Mutating a minibinder against a DsrE family protein

The target was a DsrE family protein from Pistricoccus aurantiacus.

Target sequence: MISSRFTRLFLPLATLALGLGASVASQASSEDSTQAGAAEKAMVIVTSDSLQTQGMAMVLSRTMQQQGTELNILLCDQAGDLAISDYQSESALAPRDMKPEGLLQMIMDDGADVAVCALYLPNSDYQESDLREGVSVAQPPSMAEMMRDSDTKVFHF

Starting binder: SVSMRIAETRSQILALIMRVIELAAADISEEELERQKEKRIGEVQGHFKRLHRLKKMATSPEEHAEIEQLRRVLRQLTLAIRAI

Folding the sequences together gives this model.
């Protein structure tokens, strides 16, 4: 009668206990389940105005997130429009009628870092108050640090 | 203060972790389990919004580090809830 819920929950909950416990004594045990070669972090840079390219970037990002990858999404150039709270793409992608901005919201709701490039707002008709709640304006030093980080895979769409 | 609001959020996240542990052990129907999971996900998402606002107000490296630690905990909690 022991539910498989206990078995699947054990490893994530052990990590949570270490994250909030006494911080100096017990930082190593979360690595016992680490898979060799799997990326722990991804930086996903989206610049394209192509609906299908934006959609592909969102699907792959969501999939990585569901597999436990920590996401940082950077929206630049034409893809910066995805960061605007009332933006809607004019069409949807088959087979599930997916809109990239909808999947972006789901990704962000589950705690991904989403930022718009610093150049976007000054070269648009938008203000920071027009951004989706939760979206930040990227700071170049922190973005450069992330791109140089050996533990972060960088993807460009 | 920002530091006091971060501490409040930490306490609430600890309480949420305990509720998730209890949920994992609960002898309830699949229908009730899915309702409870949805409720817990909504609470996690609310904490992400609070931490985002606090991050904009935080001024010290210590405050930023604590916010990022809590966000990391929330991401793990999301995975745990969805796996139940």
């Amino acid at each position: 009668m022991i539910s498989s819920r206990f078995t699947r929950l054990f490893l994530p909950l052990a990590t949570l206990a270490l994250g909030l416990g006494a911080s100096v004594a017990s930082q190593a045990s979360s690595e016992d389940s680490t898979q060799a070669g799997a990326a722990e972090k991804a930086m996903v840079i989206v610049t394209s105005d192509s609906l299908q390219t934006q959609g592909m970037a969102m699907v792959l990002s969501r999939t990585m997130q569901q597999q436990g990858t920590e996401l940082n999404i950077l929206l630049c150039d034409q893809a910066g429009d995805l960061a605007i709270s009332d933006y809607q793409s004019e069409s949807a992608l088959a087979p599930r009628d997916m809109k990239p901005e909808g999947l972006l919201q789901m990704i962000m709701d589950d705690g991904a870092d989403v930022a718009v490039c610093a150049l976007y707002l000054p070269n648009s008709d938008y203000q920071e108050s027009d951004l989706r709640e939760g979206v930040s304006v990227a700071q170049p030093p922190s973005m450069a640090e992330m791109m140089r980080d050996s533990d972060t895979k960088v993807f460009h769409f | 203060s920002v530091s006091m609001r971060i501490a409040e959020t930490r306490s609430q996240i600890l309480a949420l972790i305990m509720r998730v542990i209890e949920l994992a052990a609960a002898d309830i129907s699949e229908e009730e389990l899915e309702r409870q999971k949805e409720k817990r996900i909504g609470e996690v998402q609310g904490h992400f919004k609070r931490l985002h606002r606090l991050k904009k107000m935080a001024t010290s490296p210590e405050e930023h580090a604590e916010i990022e630690q809590l966000r990391r905990v929330l991401r793990q909690l999301t995975l745990a809830i969805r796996a139940i």

Every structure, and every judgment about binding, was computed rather than measured.

The first trial made A83E in the binder's third helix, where alanine only grazed target Arg8. In this variant, the predicted interaction was preserved. Glu83 formed a salt bridge with Arg8 and rested against target Leu9, but exposed charge pairs often gain little over contact with water. The starting design stayed.

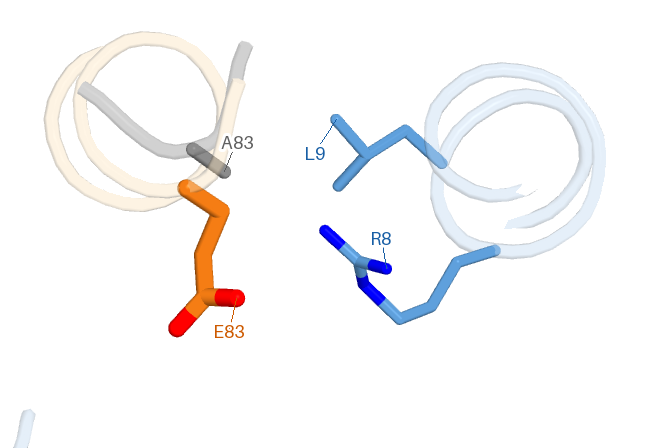
A83E beside target Arg8 and Leu9, with the old side chain gray, the new one orange and target residues blue. These views use one predicted model apiece and draw its polar contacts as dashes; the text follows the consensus of the predictions, so the two can differ.

Next came R10V, F48A, K49G and L77F, across all three helices. Phe48 had lain against target Asp110 and Gly111, and Leu77 against Leu16, while the other two made marginal contact. The effect on binding: probable severe impairment. No reliable pose emerged. Losing the aromatic ring or putting flexible glycine in a helix may have contributed.

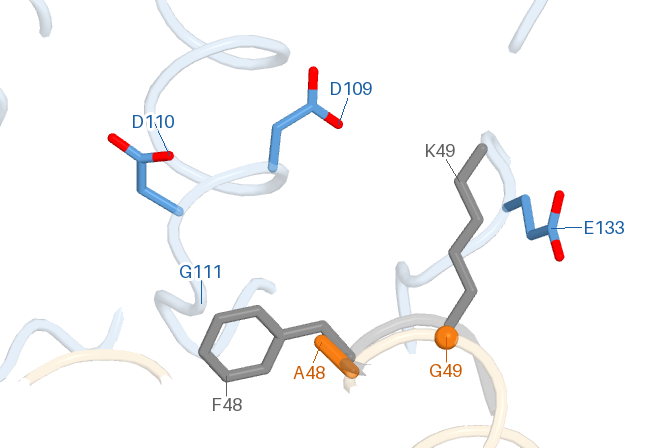
F48A and K49G, laid onto the earlier pose, near target Asp110, Gly111 and Glu133.

The third trial made A24L in the first helix, where alanine touched target Leu9. The computed verdict: binding improved. Leucine reached target Arg5, Phe6, Leu9, Phe10 and Leu13, probably covering a greasy helical face that alanine was too short to span. This mutation was carried forward.

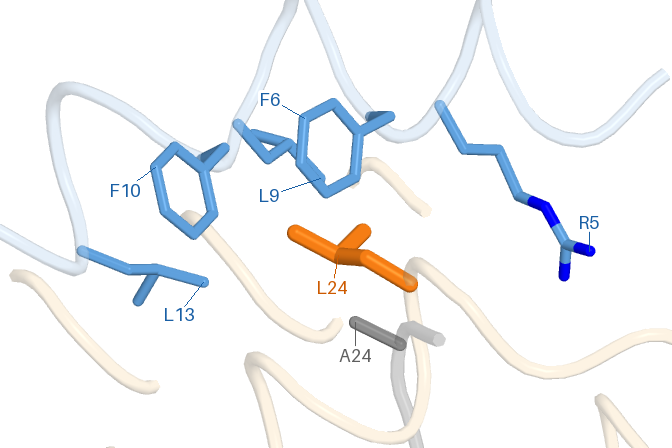
A24L against target Arg5, Phe6, Leu9, Phe10 and Leu13.

Then came I17Y in the first helix, with R71Y, A80W and R82N in the third. Ile17 and Ala80 had met the target helix around Leu13, while the arginines paired with target Asp113 and Asp110. As a result of these mutations, much predicted affinity was lost. The binder could not be placed confidently, perhaps because bulky rings crowded the helix as two positive charges disappeared.

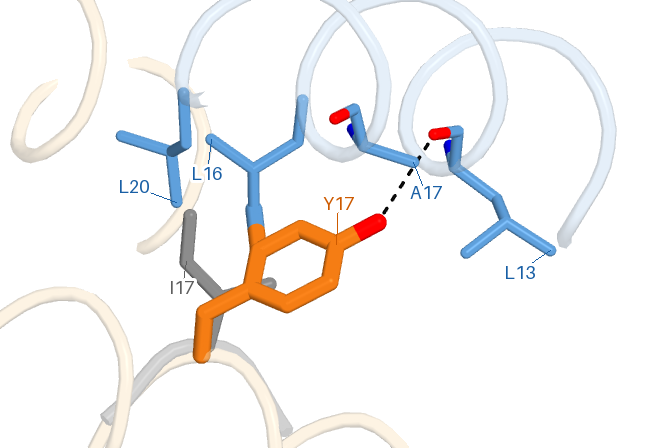
I17Y near target Leu13, Leu16, Ala17 and Leu20.

The fifth trial combined F48N, R75K and A83L. Phe48 had covered target Asp110 and Gly111, third-helix Arg75 had paired with Glu70, and Ala83 had skimmed Arg8 and Leu9. What this did, basically, was sharply reduce predicted binding. Without a dependable pose, losing the Phe48 ring again was only a suspect.

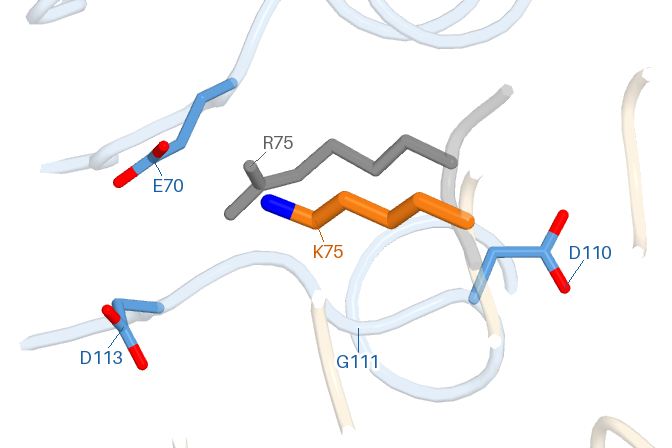
R75K near target Glu70, Asp110, Gly111 and Asp113.

I17Y, L24W and Q69T followed. Ile17 and Leu24 had lined the target's hydrophobic helix, and third-helix Gln69 had brushed Gly19 and Ser23. This binder was predicted to underperform the best design so far. The pose shifted, and Trp24 met target Arg8 and Pro12 while leaving Phe6, Phe10 and Leu13, suggesting that the larger rings fitted poorly.

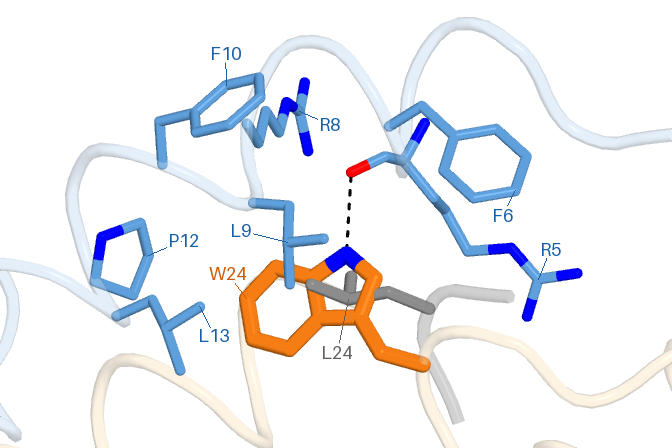
L24W among target Phe6, Arg8, Leu9, Phe10, Pro12 and Leu13.

The seventh trial made I17V, H52F and A83E, one per helix. Ile17 had touched target Leu13, Leu16 and Ala17, His52 had touched Gly134, and Ala83 had little contact. In this variant, the modelled interaction was strengthened. Val17 kept Ala17, Phe52 spread over target Glu133, Gly134 and Val135, and Glu83 paired with Arg8. Since A83E alone had been neutral, the broader ring contact or smaller valine may have mattered more. All three were kept.

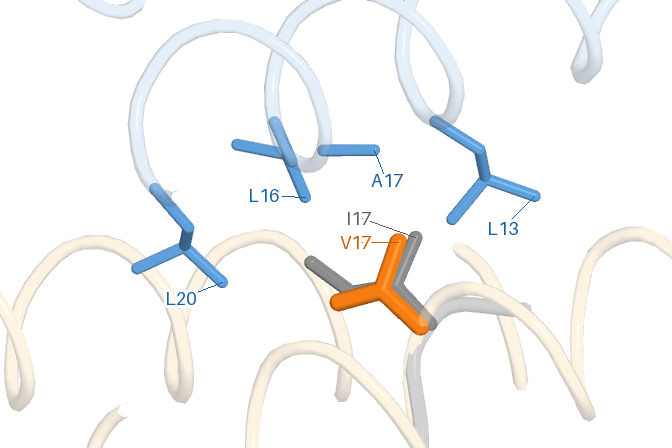
I17V beside target Leu13, Leu16, Ala17 and Leu20.

Next, R53K, R71K and R82A replaced arginines that formed salt bridges with target Glu133, Asp113 and Asp110, respectively. For binding, this meant a probable large impairment. The binder shifted, with Lys53 meeting target Asp110, Lys71 turning to Glu70 and Ala82 holding nothing. Together, the original bridges may have kept the second and third helices aligned on the target.

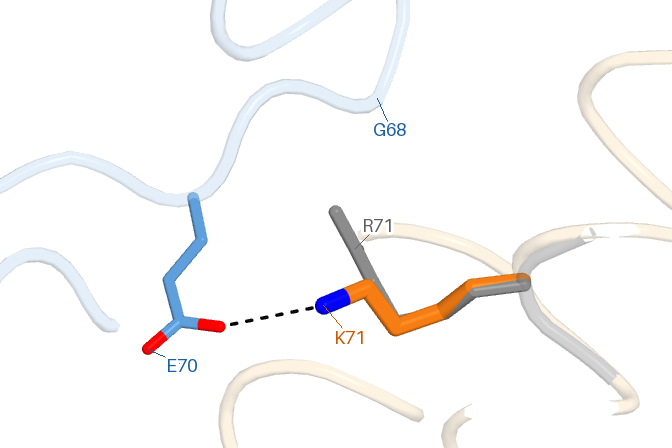
R71K near target Gly68 and Glu70, with the old binder laid onto the new pose.

The ninth trial made Q76K in the third helix, where glutamine leaned on target Leu16. The predicted verdict: binding held steady. Lysine leaned on the same leucine, so the carbon stem of either side chain apparently sufficed. The mutation was not kept.

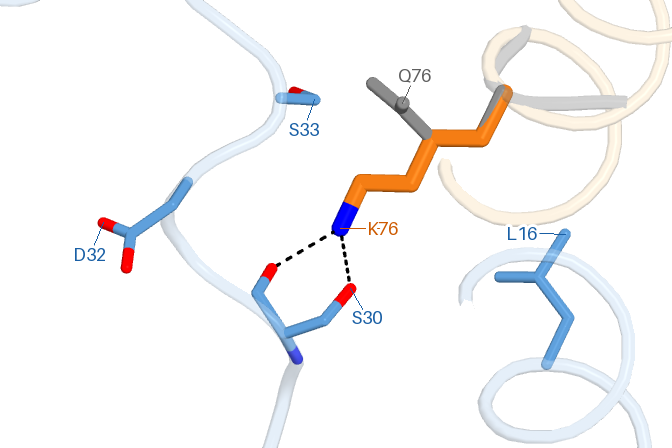
Q76K with target Leu16, Ser30, Asp32 and Ser33.

Then came V20I, I21Y and R75F. In the first helix, Val20 had touched target Leu13, and Ile21 both Phe10 and Leu13, while Arg75 paired with Glu70. As a result of these mutations, expected affinity fell steeply. No trustworthy pose remained, so crowding and the lost charge were both plausible causes.

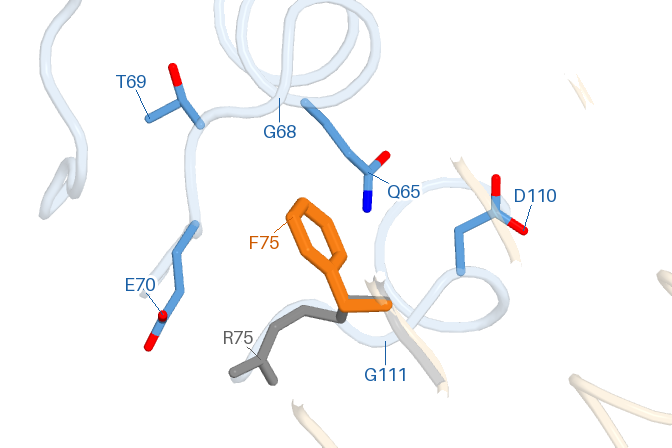
R75F, laid onto the earlier pose, near target Gln65, Gly68 and Glu70.

The eleventh trial made Q69Y, where glutamine had scarcely reached target Gly19. Basically, this left predicted binding as it was. Tyrosine hydrogen-bonded to the backbone of target Gly19 and Leu20, perhaps merely replacing bonds to water. Glutamine stayed.

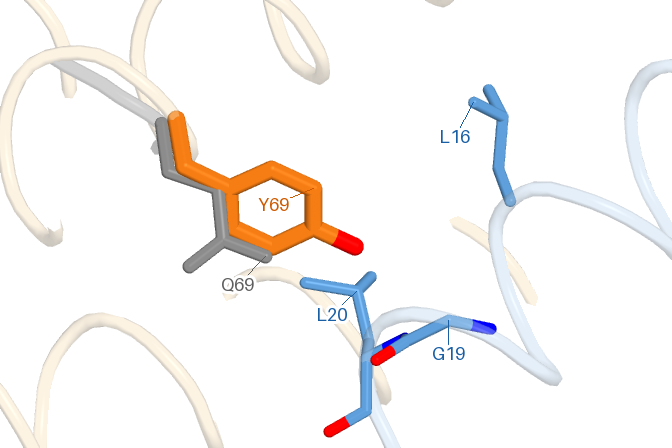
Q69Y beside target Leu16, Gly19 and Leu20.

F48W and R53K in the second helix came next, with L70F in the third. Phe48 had covered target Asp110 and Gly111, Arg53 had paired with Glu133, and Leu70 had grazed Leu20. This binder fell far short of the best design so far in predicted binding. Trp48 kept its partners and Phe70 settled against Leu20, but Lys53 lost the bridge, and binder Arg71 lost its hydrogen bond to Gly111. Those polar losses may have outweighed the added packing.

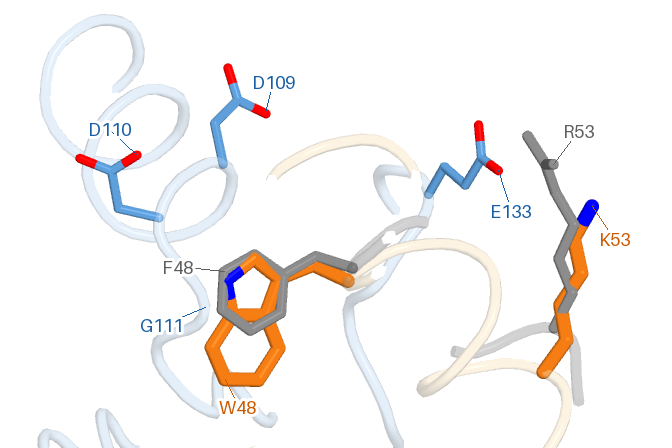
F48W and R53K near target Asp109, Asp110, Gly111 and Glu133.

The thirteenth trial combined F52V, R75Y, T78W and E83Y. On the target, Phe52 had covered the Gly134 loop, Thr78 had touched Asp110, and Arg75 and Glu83 had paired with Glu70 and Arg8. In this variant, the predicted interaction was greatly weakened. There was no credible pose, possibly because three new rings overloaded the third helix.

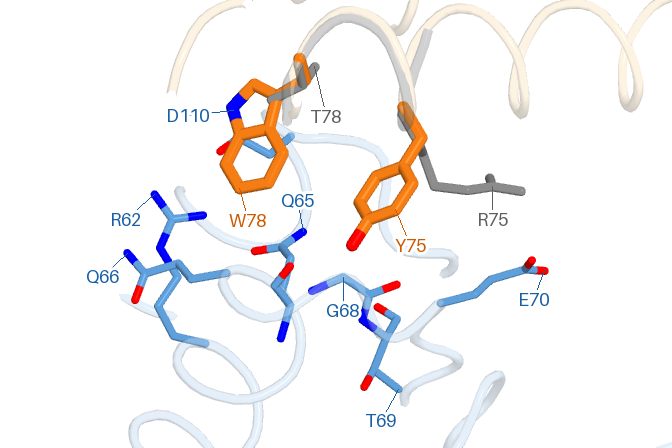
R75Y and T78W, laid onto the earlier pose, near target Gln66, Glu70 and Asp110.

Next were S3A, I21A, R71K and T78L. Ser3 had no lasting contact, Ile21 had touched target Phe10 and Leu13, Arg71 had held Asp113 and the Gly111 backbone, and Thr78 had met Asp110. The computed verdict on binding: improved. Lys71 kept the Asp113 bridge, Leu78 lay against Asp110, and Ala21 nearly withdrew from contact, while binder Val17 gained target Leu16. The helices may have settled together better, though no single mutation could be credited. All four were carried forward.

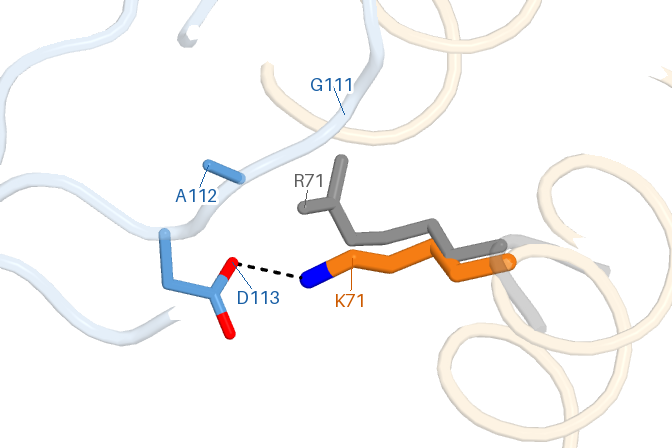
R71K beside target Gly111, Ala112 and Asp113.

The fifteenth trial made A21G, L24F, Q45L and Q76L. Ala21 had skimmed target Leu13, Leu24 had covered Phe6, Leu9 and Leu13, second-helix Gln45 had hydrogen-bonded to Asp110, and Gln76 had touched Leu16. What this did was cut predicted binding drastically. No pose was reliable, leaving a loosened helix, an oversized ring and a lost hydrogen bond as candidate causes.

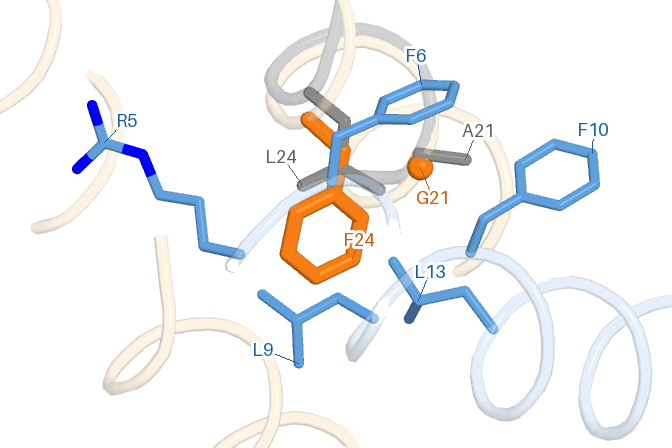
L24F and A21G, laid onto the earlier pose, near target Phe6, Leu9, Phe10 and Leu13.

R75Y, L79I, A80N and R82M all sat in the third helix. The arginines had paired with target Glu70 and Asp110, Leu79 had touched Gln66 and Gly68, and Ala80 had faced Leu13. As a result of these mutations, modelled affinity dropped heavily. Placement was uncertain, but removing positive charges and pointing a polar group at leucine could both have hurt.

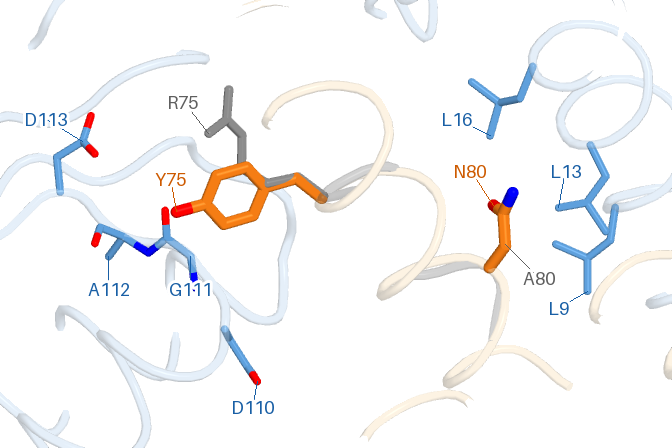
R75Y and A80N, laid onto the earlier pose, near target Leu13, Leu16 and Asp110.

In the same helix came V73W, Q76V and R82N. Val73 and Gln76 had rested on target Leu16, and Arg82 had paired with Asp110. What these did, basically, was greatly reduce expected binding. No convincing pose emerged. Arg82 sat near the like-charged target Arg62, yet every set replacing it fared badly, hinting that its bridge was worth that cost.

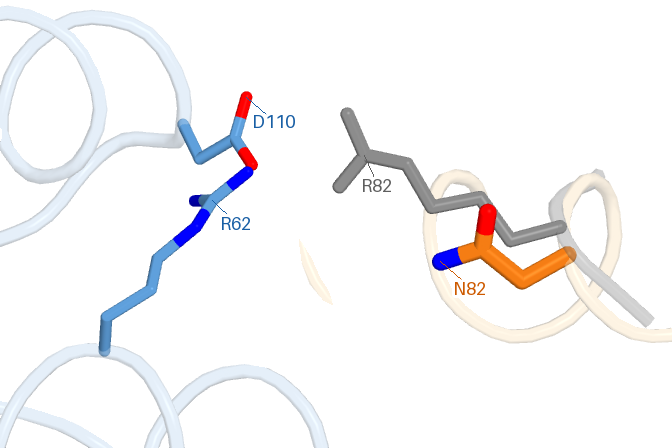
R82N, laid onto the earlier pose, near target Arg62 and Asp110.

The eighteenth trial made L14A, Q45N and R53A. First-helix Leu14 had touched target Ala17, Gln45 had met Asp109 and Asp110, and Arg53 had paired with Glu133. This binder was predicted to trail the best design so far by a wide margin. Asn45 kept both partners, but Ala53 held nothing, Ala14 only brushed target Leu20, and binder Val17 and Val20 lost their packing. Both the hydrophobic and the charged contacts seemed to have suffered.

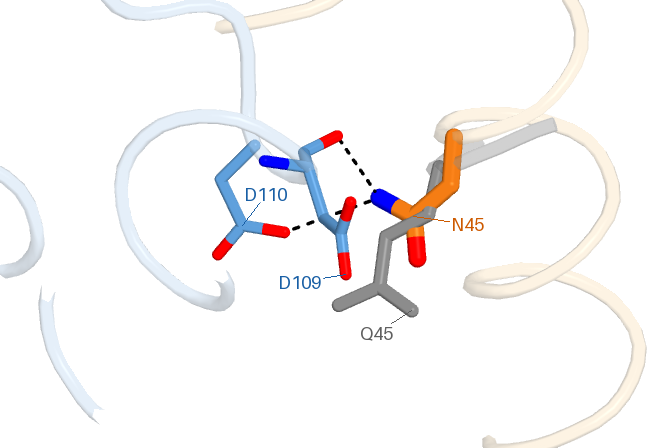
Q45N beside target Asp109 and Asp110.

The best design overall came from the fourteenth trial. It carried S3A, I17V, I21A, A24L, H52F, R71K, T78L and A83E, and was predicted to bind far better than the start.

Final sequence: SVAMRIAETRSQILALVMRVAELLAADISEEELERQKEKRIGEVQGHFKRLFRLKKMATSPEEHAEIEQLKRVLRQLLLAIREI

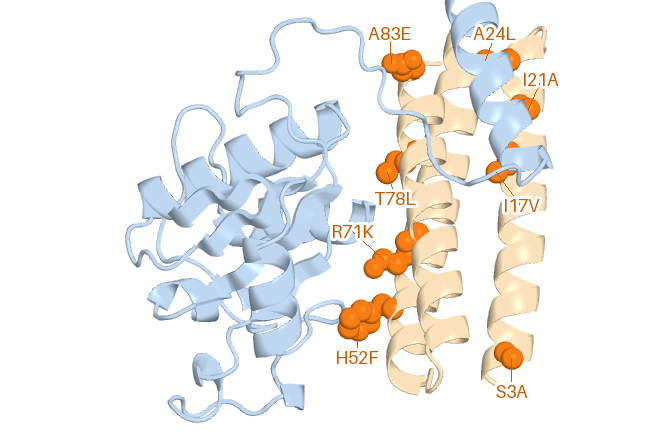
The final complex, with the target pale blue, the binder pale orange and the changed side chains as orange spheres.

Against the target's hydrophobic helix, from Phe6 to Ala17, the predictions favored modest aliphatic side chains. Binder Leu24 was the clearest case, supported by Leu14, Val17, Val20, Val73 and Ala80. Against the target's acidic surface, they favored positive charges, pairing binder Arg53 with Glu133, Lys71 or Arg71 with Asp113, Arg75 with Glu70, and Arg82 with Asp110. Binder Phe48, Phe52 and Leu78 supplied packing there, and Gln45 a hydrogen bond.

The predictions disfavored crowding the hydrophobic helix with large rings, shrinking binder Phe48, and replacing Arg53, Arg75 or Arg82, although those warnings all came from combined mutations. An extra polar contact alone, at binder position 69 or 83, brought no clear predicted gain.